Designing a minibinder against the sigma factor CnrH

The starting design is a helical minibinder of 73 residues with no dependable predicted position on its target, the RNA polymerase sigma factor CnrH from Rhodobacterales. Every structure and binding effect here, however plausible, is computed rather than measured.

Target sequence: MLFPLFQYGFLHVSFDHQLKEALPHLWRYGFSLTRDRVQADDLVQDSVERALRKRKLWDQSQPLKPWVMKILLNVFRDRFRARNRLAEVPFEPEYSGSVEDRSVEDRSELNAVVARMQTLPETQLQALQLVAFGGLTYAECAEVLGVPTGTILSRVARARAKLNEDAAKAAPTLRSVT

Starting binder: MKISIEKVLELIKEAIKDIPDPDQAYQIILIVAAAYLFKNSGDDEKEQEKLFEKKEKIYDYAKELYEEFLKKK

Predicted starting complex, target first:
């Protein structure tokens, strides 16, 4: 098969090059976890330093990005013991100052989707955020989170179903201005 | 109903203009981009995977909006 040869050729790219290509994904995911630019920068910096110290442990037959992403997630969990606090962002963009017909309707639907994300169970939100921001395949996300790939698929499917369901319309007390 | 990605990014830009904290604004950009991806992917896991393979384009748009926001601050 060509997969082993392709992966082997790709993995001859230097550690430093692969790490630089991973940095935007580390920052996006780190920011989604910390919700603060200074904390995200510090988290990413610490994770990169650990990756450099541990680089001999990296399996060169595998992509670097999932490995470094796992380091970042472990550093975050060790530091903060925090749940994903994304759902606790004060969401003031519920304002309805604009009067554009189609624009107002689109904004209301967007606000509803964001509010539904804040109701997601932590494990579903973690999976959704990693899939969205990690630059990883589903199998790689599963490796980072330490769960089977089927678990990632089911968590993402459930999260997406909740984001698209009309059930969120049944409990919008703070936004129900007619 | 599907919304174009360009339209979603315009709505994000409009929604965050009244948010004074750039970190809060950036977090909202990321949340909305992720929610939009999942809303538009359909129920099929293979369609979801295809959409997410193109997510770098979505992040390029979101990054441009965030950088424009930072320049105003």
């Amino acid at each position: 098969m060509l997969f082993p040869l392709f992966q082997y050729g790709f993995l001859h790219v230097s550690f430093d090059h692969q790490l630089k290509e991973a940095l935007p994904h580390l920052w996006r995911y780190g920011f989604s976890l910390t919700r603060d630019r200074v904390q995200a920068d510090d988290l990413v910096q610490d994770s990169v330093e650990r990756a450099l110290r541990k680089r001999k442990l990296w399996d060169q037959s595998q992509p670097l990005k999932p490995w470094v992403m796992k380091i970042l997630l472990n550093v975050f969990r060790d530091r903060f013991r925090a749940r994903n606090r994304l759902a606790e962002v004060p969401f003031e963009p519920e304002y309805s100052g604009s009067v554009e017909d189609r624009s107002v309707e689109d904004r209301s639907e967007l606000n509803a989707v964001v509010a539904r994300m804040q109701t997601l169970p932590e494990t579903q939100l973690q999976a959704l955020q990693l899939v969205a921001f990690g630059g990883l395949t589903y199998a790689e996300c599963a490796e980072v989170l330490g769960v089977p790939t089927g678990t990632i698929l089911s968590r993402v499917a459930r999260a997406r179903a909740k984001l698209n369901e009309d059930a969120a319309k049944a409990a919008p007390t703070l936004r129900s201005v007619t | 109903m599907k919304i174009s990605i360009e339209k979603v990014l315009e709505l994000i830009k409009e929604a965050i203009k009244d948010i004074p904290d750039p970190d809060q604004a950036y977090q909202i950009i990321l949340i909305v981009a992720a929610a939009y991806l999942f809303k538009n992917s359909g129920d099929d896991e293979k369609e979801q995977e295809k959409l997410f393979e193109k997510k770098e384009k979505i992040y390029d748009y979101a990054k441009e909006l965030y950088e424009e926001f930072l320049k105003k601050k």

1. How does replacing the binder's aspartate 18 with lysine, glutamine 27 with methionine and phenylalanine 52 with asparagine look for binding? None has a reliable contact beforehand. Prediction: promising; binding improves, and this variant becomes the current lead. Met27 rests on target Phe31 and Ser32, Lys18 meets target Arg102, and Asn52 has no consistent partner. Methionine may suit the aromatic surface, though its contribution is not isolated.

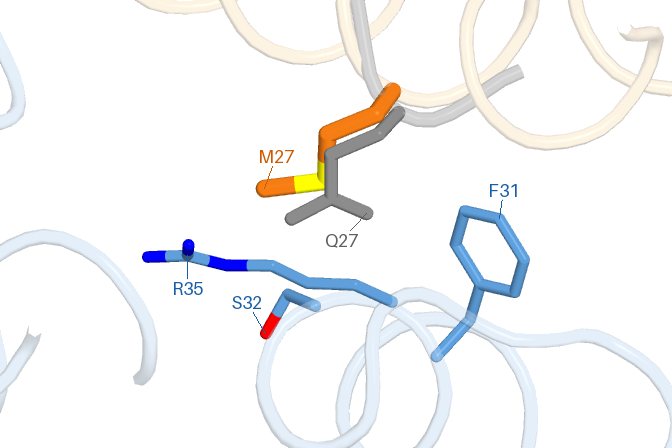
Glutamine 27 to methionine near target Phe31, Ser32 and Arg35, with the old binder overlaid on the new pose, the old side chain gray, the new orange and target residues blue. In every panel, a dashed line is a polar contact in that particular model; only those that persist from model to model count as bonds in the text.

2. If we swap aspartate 23 to asparagine, phenylalanine 38 to leucine and glycine 42 to alanine, does the binder hold on differently? Asp23 touches target Phe31, Asp36 and Arg37; Phe38 lies against Leu128, Val131, Ala132, Val156 and Arg160; Gly42's backbone hydrogen-bonds to Arg160. Prediction: yes, it loses hold badly, with no settled placement. Alanine might strain the glycine's loop, but any of the three could be responsible.

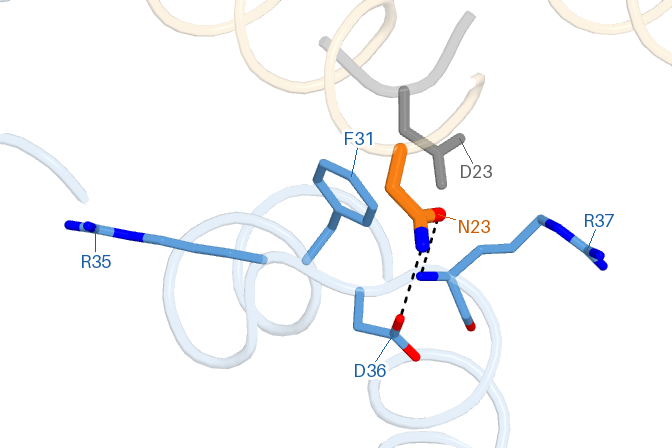
Aspartate 23 to asparagine, with target Phe31, Asp36 and Arg37.

3. Could you tell me whether leucine 37 to phenylalanine makes a weaker binder? Leu37, in the second helix, has no lasting target contact. Prediction: not weaker; stronger, in fact, and the replacement is kept. Phe37 reaches target Val131, and binder Lys55 gains a hydrogen bond to the target's Ala132 backbone, although contacts with target Tyr138 disappear. The larger ring probably covers nonpolar surface that leucine misses.

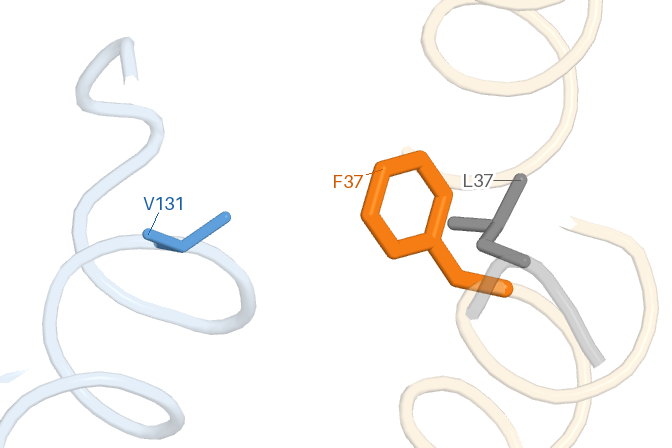
Leucine 37 to phenylalanine, with target Val131.

4. How does aspartate 23 to asparagine look alone? Asp23 touches target Phe31 and bonds to Arg37 through a salt bridge and a backbone hydrogen bond, but sits near the like-charged Asp36. Prediction: unremarkable, with binding about the same and the lead unchanged. Asn23 keeps Phe31 and hydrogen-bonds to Asp36, while binder Glu67 pairs with Arg37. Relief from repulsion may offset the lost bonds.

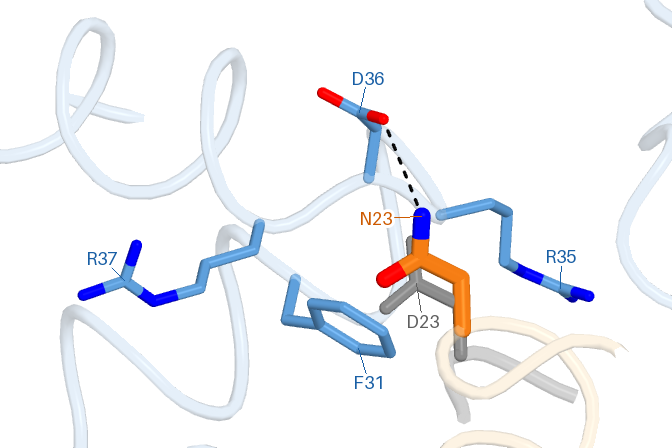
Aspartate 23 to asparagine beside target Phe31, Arg35, Asp36 and Arg37.

5. If we swap lysine 63 to glutamate, does the hold change? Lys63, in the third helix, lies against target Trp27. Prediction: yes, it weakens, so lysine stays. Glu63 forms a salt bridge with target Arg28 but leaves Trp27. Lysine's long, positively charged side chain probably suits the aromatic ring, and an exposed ion pair may not repay that loss.

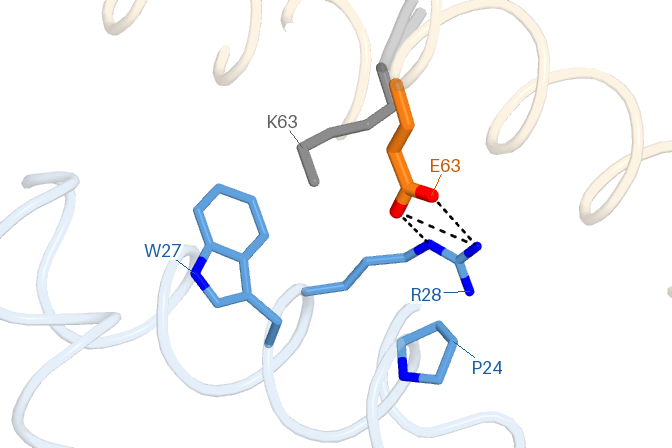
Lysine 63 to glutamate, with target Trp27 and Arg28.

6. Would aspartate 23 to glutamine make a weaker binder? Asp23 still lies by target Phe31 and Asp36 and bonds to Arg37. Prediction: yes, much weaker, with no reliable docking, and it is dropped. Since asparagine also removes the charge and is tolerated, glutamine's extra length is the likelier problem.

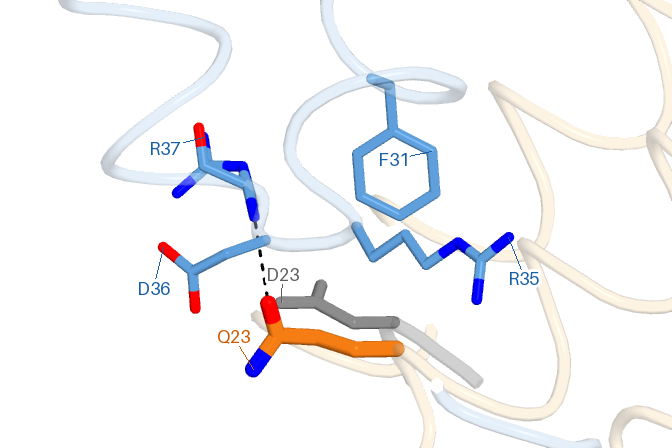
Aspartate 23 to glutamine, with target Phe31, Asp36 and Arg37.

7. How do alanine 34 to leucine, phenylalanine 38 to tyrosine and lysine 39 to valine look together? Ala34 touches target Phe133, Phe38 occupies the patch around Leu128 and Val156, and Lys39 hydrogen-bonds to Asn164. Prediction: very poor; binding deteriorates sharply and the placement becomes uncertain. Tyrosine may bury a hydroxyl, and valine cannot make lysine's hydrogen bond, but the causes cannot be separated.

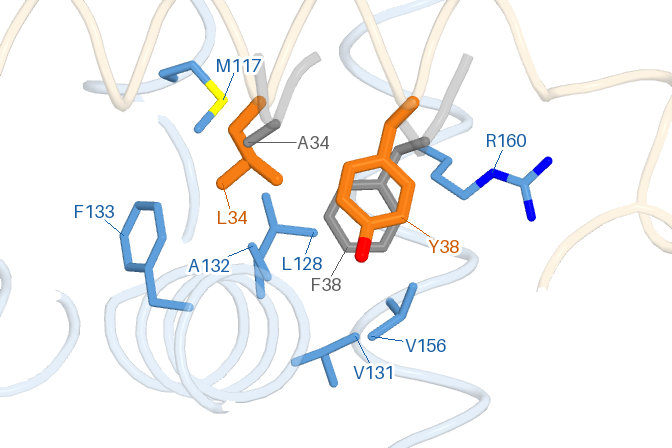
Phenylalanine 38 to tyrosine and alanine 34 to leucine, with target Leu128, Phe133 and Val156.

8. If we swap phenylalanine 38 to leucine and tyrosine 59 to phenylalanine, is the grip different? Phe38 contacts target Leu128, Val131, Ala132 and Val156; Tyr59 contacts Arg28 and Phe133. Prediction: yes, it holds on far better, and both replacements enter the lead. Leu38 keeps Leu128 and Val156 and now meets Ala159, Arg160 and Leu163, while Phe59 adds Ala132. Binder Lys39 trades its Asn164 bond for contact with Leu163. Leucine may seat more deeply, and losing the hydroxyl may ease burial at 59; either could drive the gain.

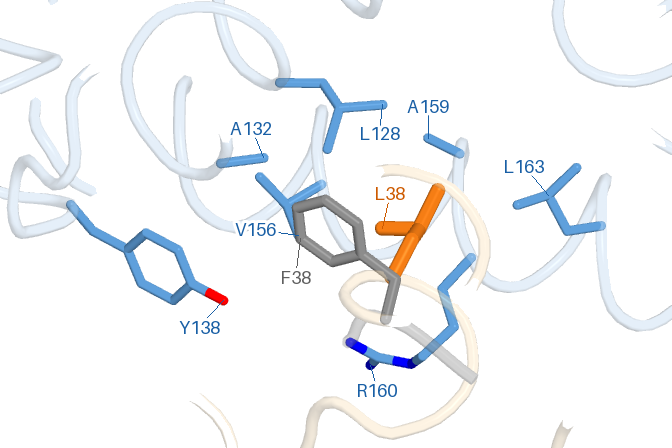
Phenylalanine 38 to leucine, with target Leu128, Val156, Ala159, Arg160 and Leu163.

9. I wonder whether isoleucine 31 to proline weakens the binder? Ile31 nestles against target Phe91, Val114 and Met117. Prediction: yes, greatly, leaving no definite bound position, and the lead stands. Proline offers less nonpolar reach and lacks the backbone hydrogen a helix needs, so it probably harms both packing and the second helix.

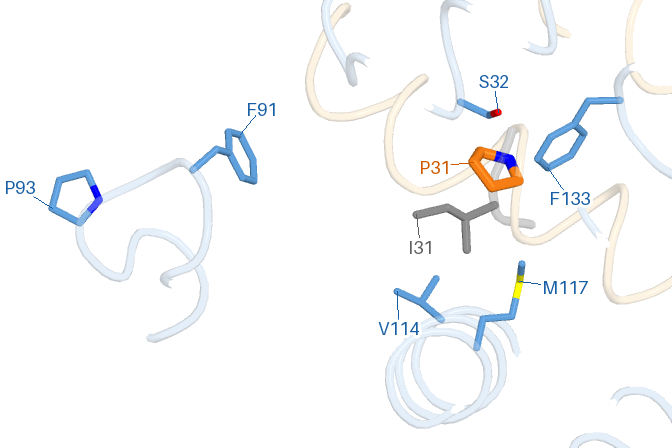
Isoleucine 31 to proline, with target Phe91, Val114 and Met117.

10. How does aspartate 23 to asparagine look in the current lead? Asp23 touches target Phe31 and Arg37, hydrogen-bonding to the latter's backbone, close to Asp36. Prediction: unremarkable; binding barely changes and aspartate stays. Asn23 keeps Phe31 and the backbone bond and adds a hydrogen bond to Asp36. Short, polar shape seems to matter more than charge here.

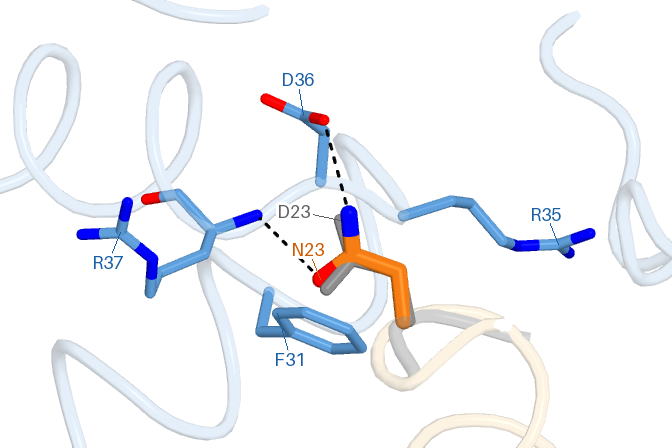
Aspartate 23 to asparagine near target Phe31, Asp36 and Arg37.

11. If we swap alanine 34 to glycine, does the binder hold on differently? Ala34 contacts target Leu128 and Phe133. Prediction: not really, so alanine remains. Gly34 only grazes Met117, Leu128 and Phe133; binder Leu30 gains target Ser32, while Phe59 loses Ala132. Alanine's methyl group apparently contributes little.

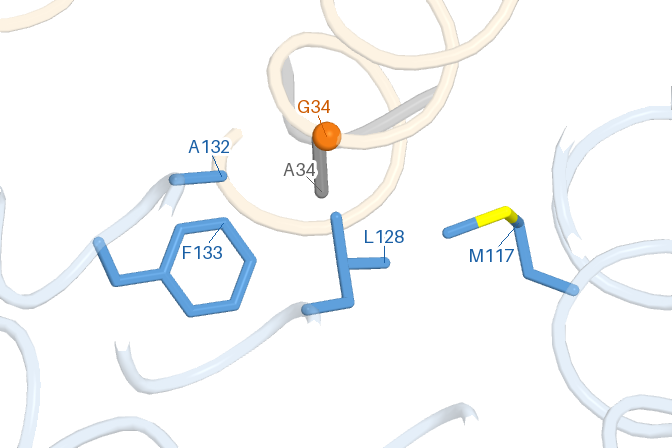
Alanine 34 to glycine, with target Met117, Leu128 and Phe133.

12. Do leucine 11 to isoleucine, isoleucine 31 to histidine and leucine 38 to lysine make a weaker binder? Leu11 touches target Leu110, Ile31 sits by Phe91, Val114 and Met117, and Leu38 fills the patch between Leu128 and Leu163. Prediction: yes, far weaker, without a trustworthy placement. Polar or charged groups at two greasy sites are the likely cause, though neither is isolated.

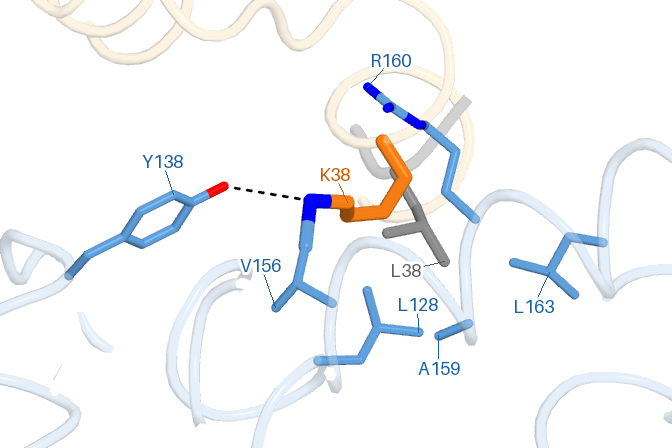
Leucine 38 to lysine, with target Leu128, Val156 and Leu163.

13. How do lysine 18 to glutamate, tyrosine 26 to serine and valine 32 to isoleucine look? Lys18 is near the like-charged target Arg107, Tyr26 lies on Trp27 and Phe31, and Val32 brushes Leu110 and Val113. Prediction: very poor; binding falls steeply and no clear arrangement emerges. Losing Tyr26's aromatic packing may outweigh any benefit of reversing the charge, though the other replacements could share the blame.

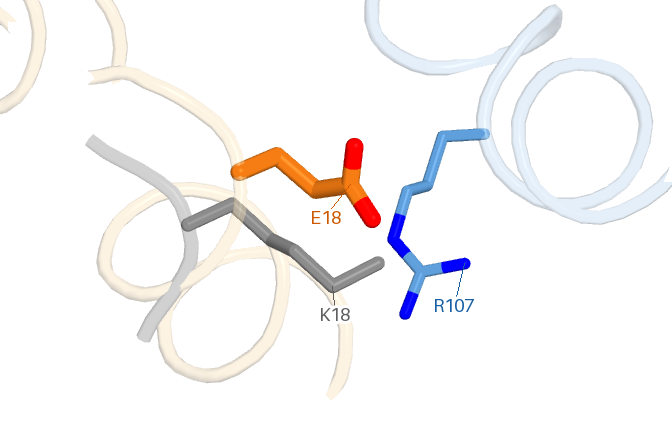
Lysine 18 to glutamate, with target Arg107.

14. If we swap only alanine 34 to leucine, does the hold change? Ala34 touches target Leu128 and Phe133. Prediction: yes, it holds on better, and this becomes the current lead. Leu34 keeps both contacts and adds Met117, probably filling a hollow that alanine and glycine leave open. Variant 7's setback may therefore stem from its other replacements, or from leucine crowding a larger residue 38.

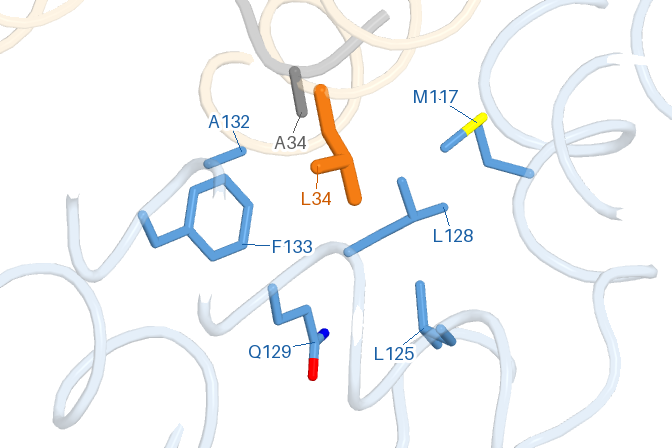
Alanine 34 to leucine, with target Met117, Leu128 and Phe133.

15. Might glycine 42 to threonine with lysine 63 to glutamate weaken the binder? Gly42 skims target Arg160, and Lys63 rests on Trp27. Prediction: yes, severely, and neither is kept. Thr42 still only skims Arg160, while Glu63 leaves Trp27 to pair with Arg28. Binder Ser41 loses its hydrogen bond to Arg160, and Leu30 its contact with Arg28. Threonine may distort the loop, but glutamate is already suspect.

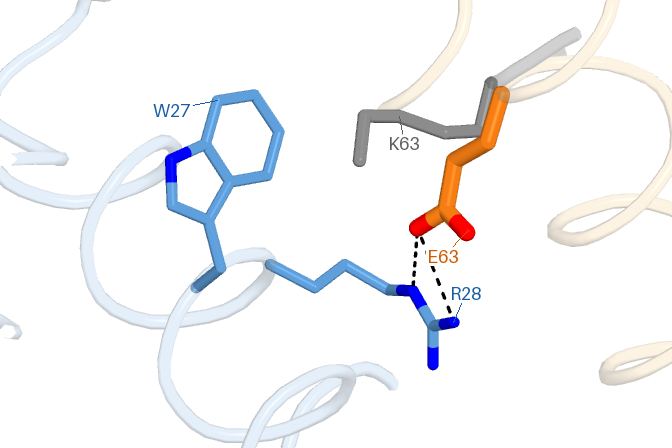
Lysine 63 to glutamate beside target Trp27 and Arg28.

16. How does isoleucine 31 to alanine look? Ile31 contacts target Val114 and Met117. Prediction: very poor; binding deteriorates greatly, so isoleucine stays. Ala31 reaches only Val114; binder Ala35 loses Met117, and Glu56 loses its hydrogen bond to target His25. Because alanine suits helices, the loss points to missing nonpolar bulk.

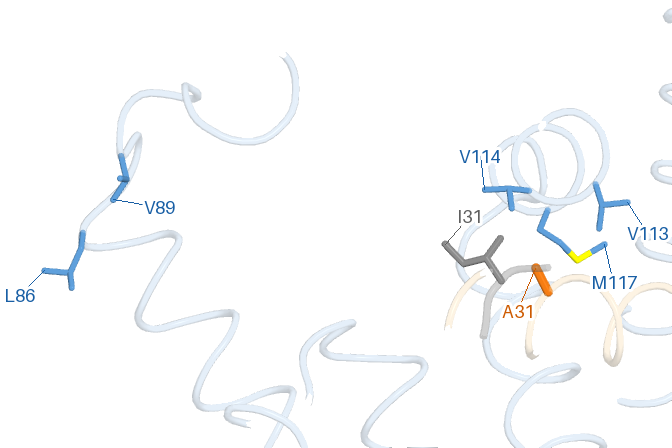
Isoleucine 31 to alanine, with target Val114 and Met117.

17. If we swap lysine 63 to glutamate alone in the current lead, does it hold differently? Lys63 still lies on target Trp27. Prediction: yes, it loses much of its hold. Glu63 again pairs with Arg28. Binder Lys7, Leu11 and Leu30 lose target Glu109, Leu110 and Arg28 respectively, despite new contacts with Ser32, Leu110 and Val113 from other residues. The binder seems to shift, and this replacement alone could explain variant 15.

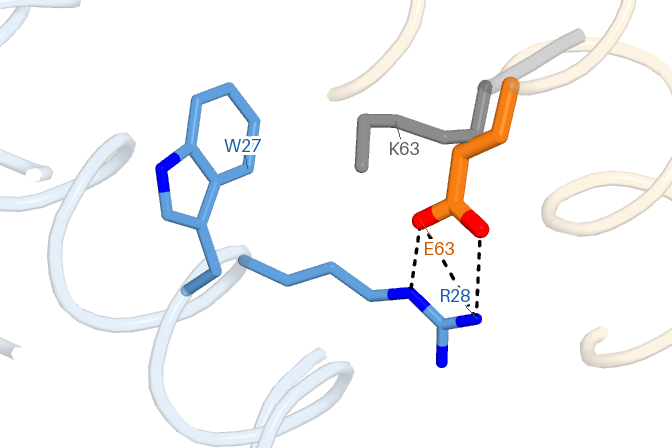
Lysine 63 to glutamate near target Trp27 and Arg28.

The best design overall is variant 14, which carries Lys18, Met27, Leu34, Phe37, Leu38, Asn52 and Phe59. It has a well-defined modelled interface and is predicted to bind far better than the start.

Final binder: MKISIEKVLELIKEAIKKIPDPDQAYMIILIVALAYFLKNSGDDEKEQEKLNEKKEKIFDYAKELYEEFLKKK

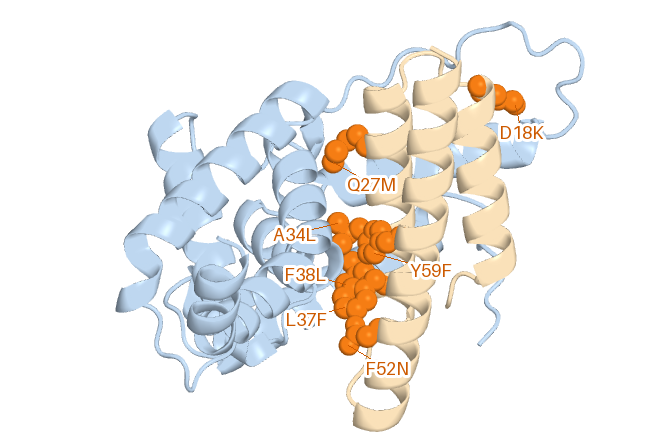
The final complex, with the target pale blue, the binder pale orange and side chains that differ from the start as orange spheres.

The predictions favor a nonpolar face on the binder's second helix: isoleucine at 31 against target Val114 and Met117, leucine at 34 between Met117, Leu128 and Phe133, and phenylalanine at 37 on Val131. Leu38, against target Leu128 and Leu163, and Phe59, against Arg28 and Phe133, are favored as a pair. Binder Tyr26 and Met27 cover target Phe31, though neither is tested alone.

At the edges, the predictions favor lysine at 63 over target Trp27 and a short polar residue, aspartate or asparagine, at 23. They argue against alanine or proline at 31, glutamine at 23 and glutamate at 63, despite its salt bridge. Polar groups at 31 or 38 and replacements of Gly42 also look risky, but that evidence comes only from combined changes.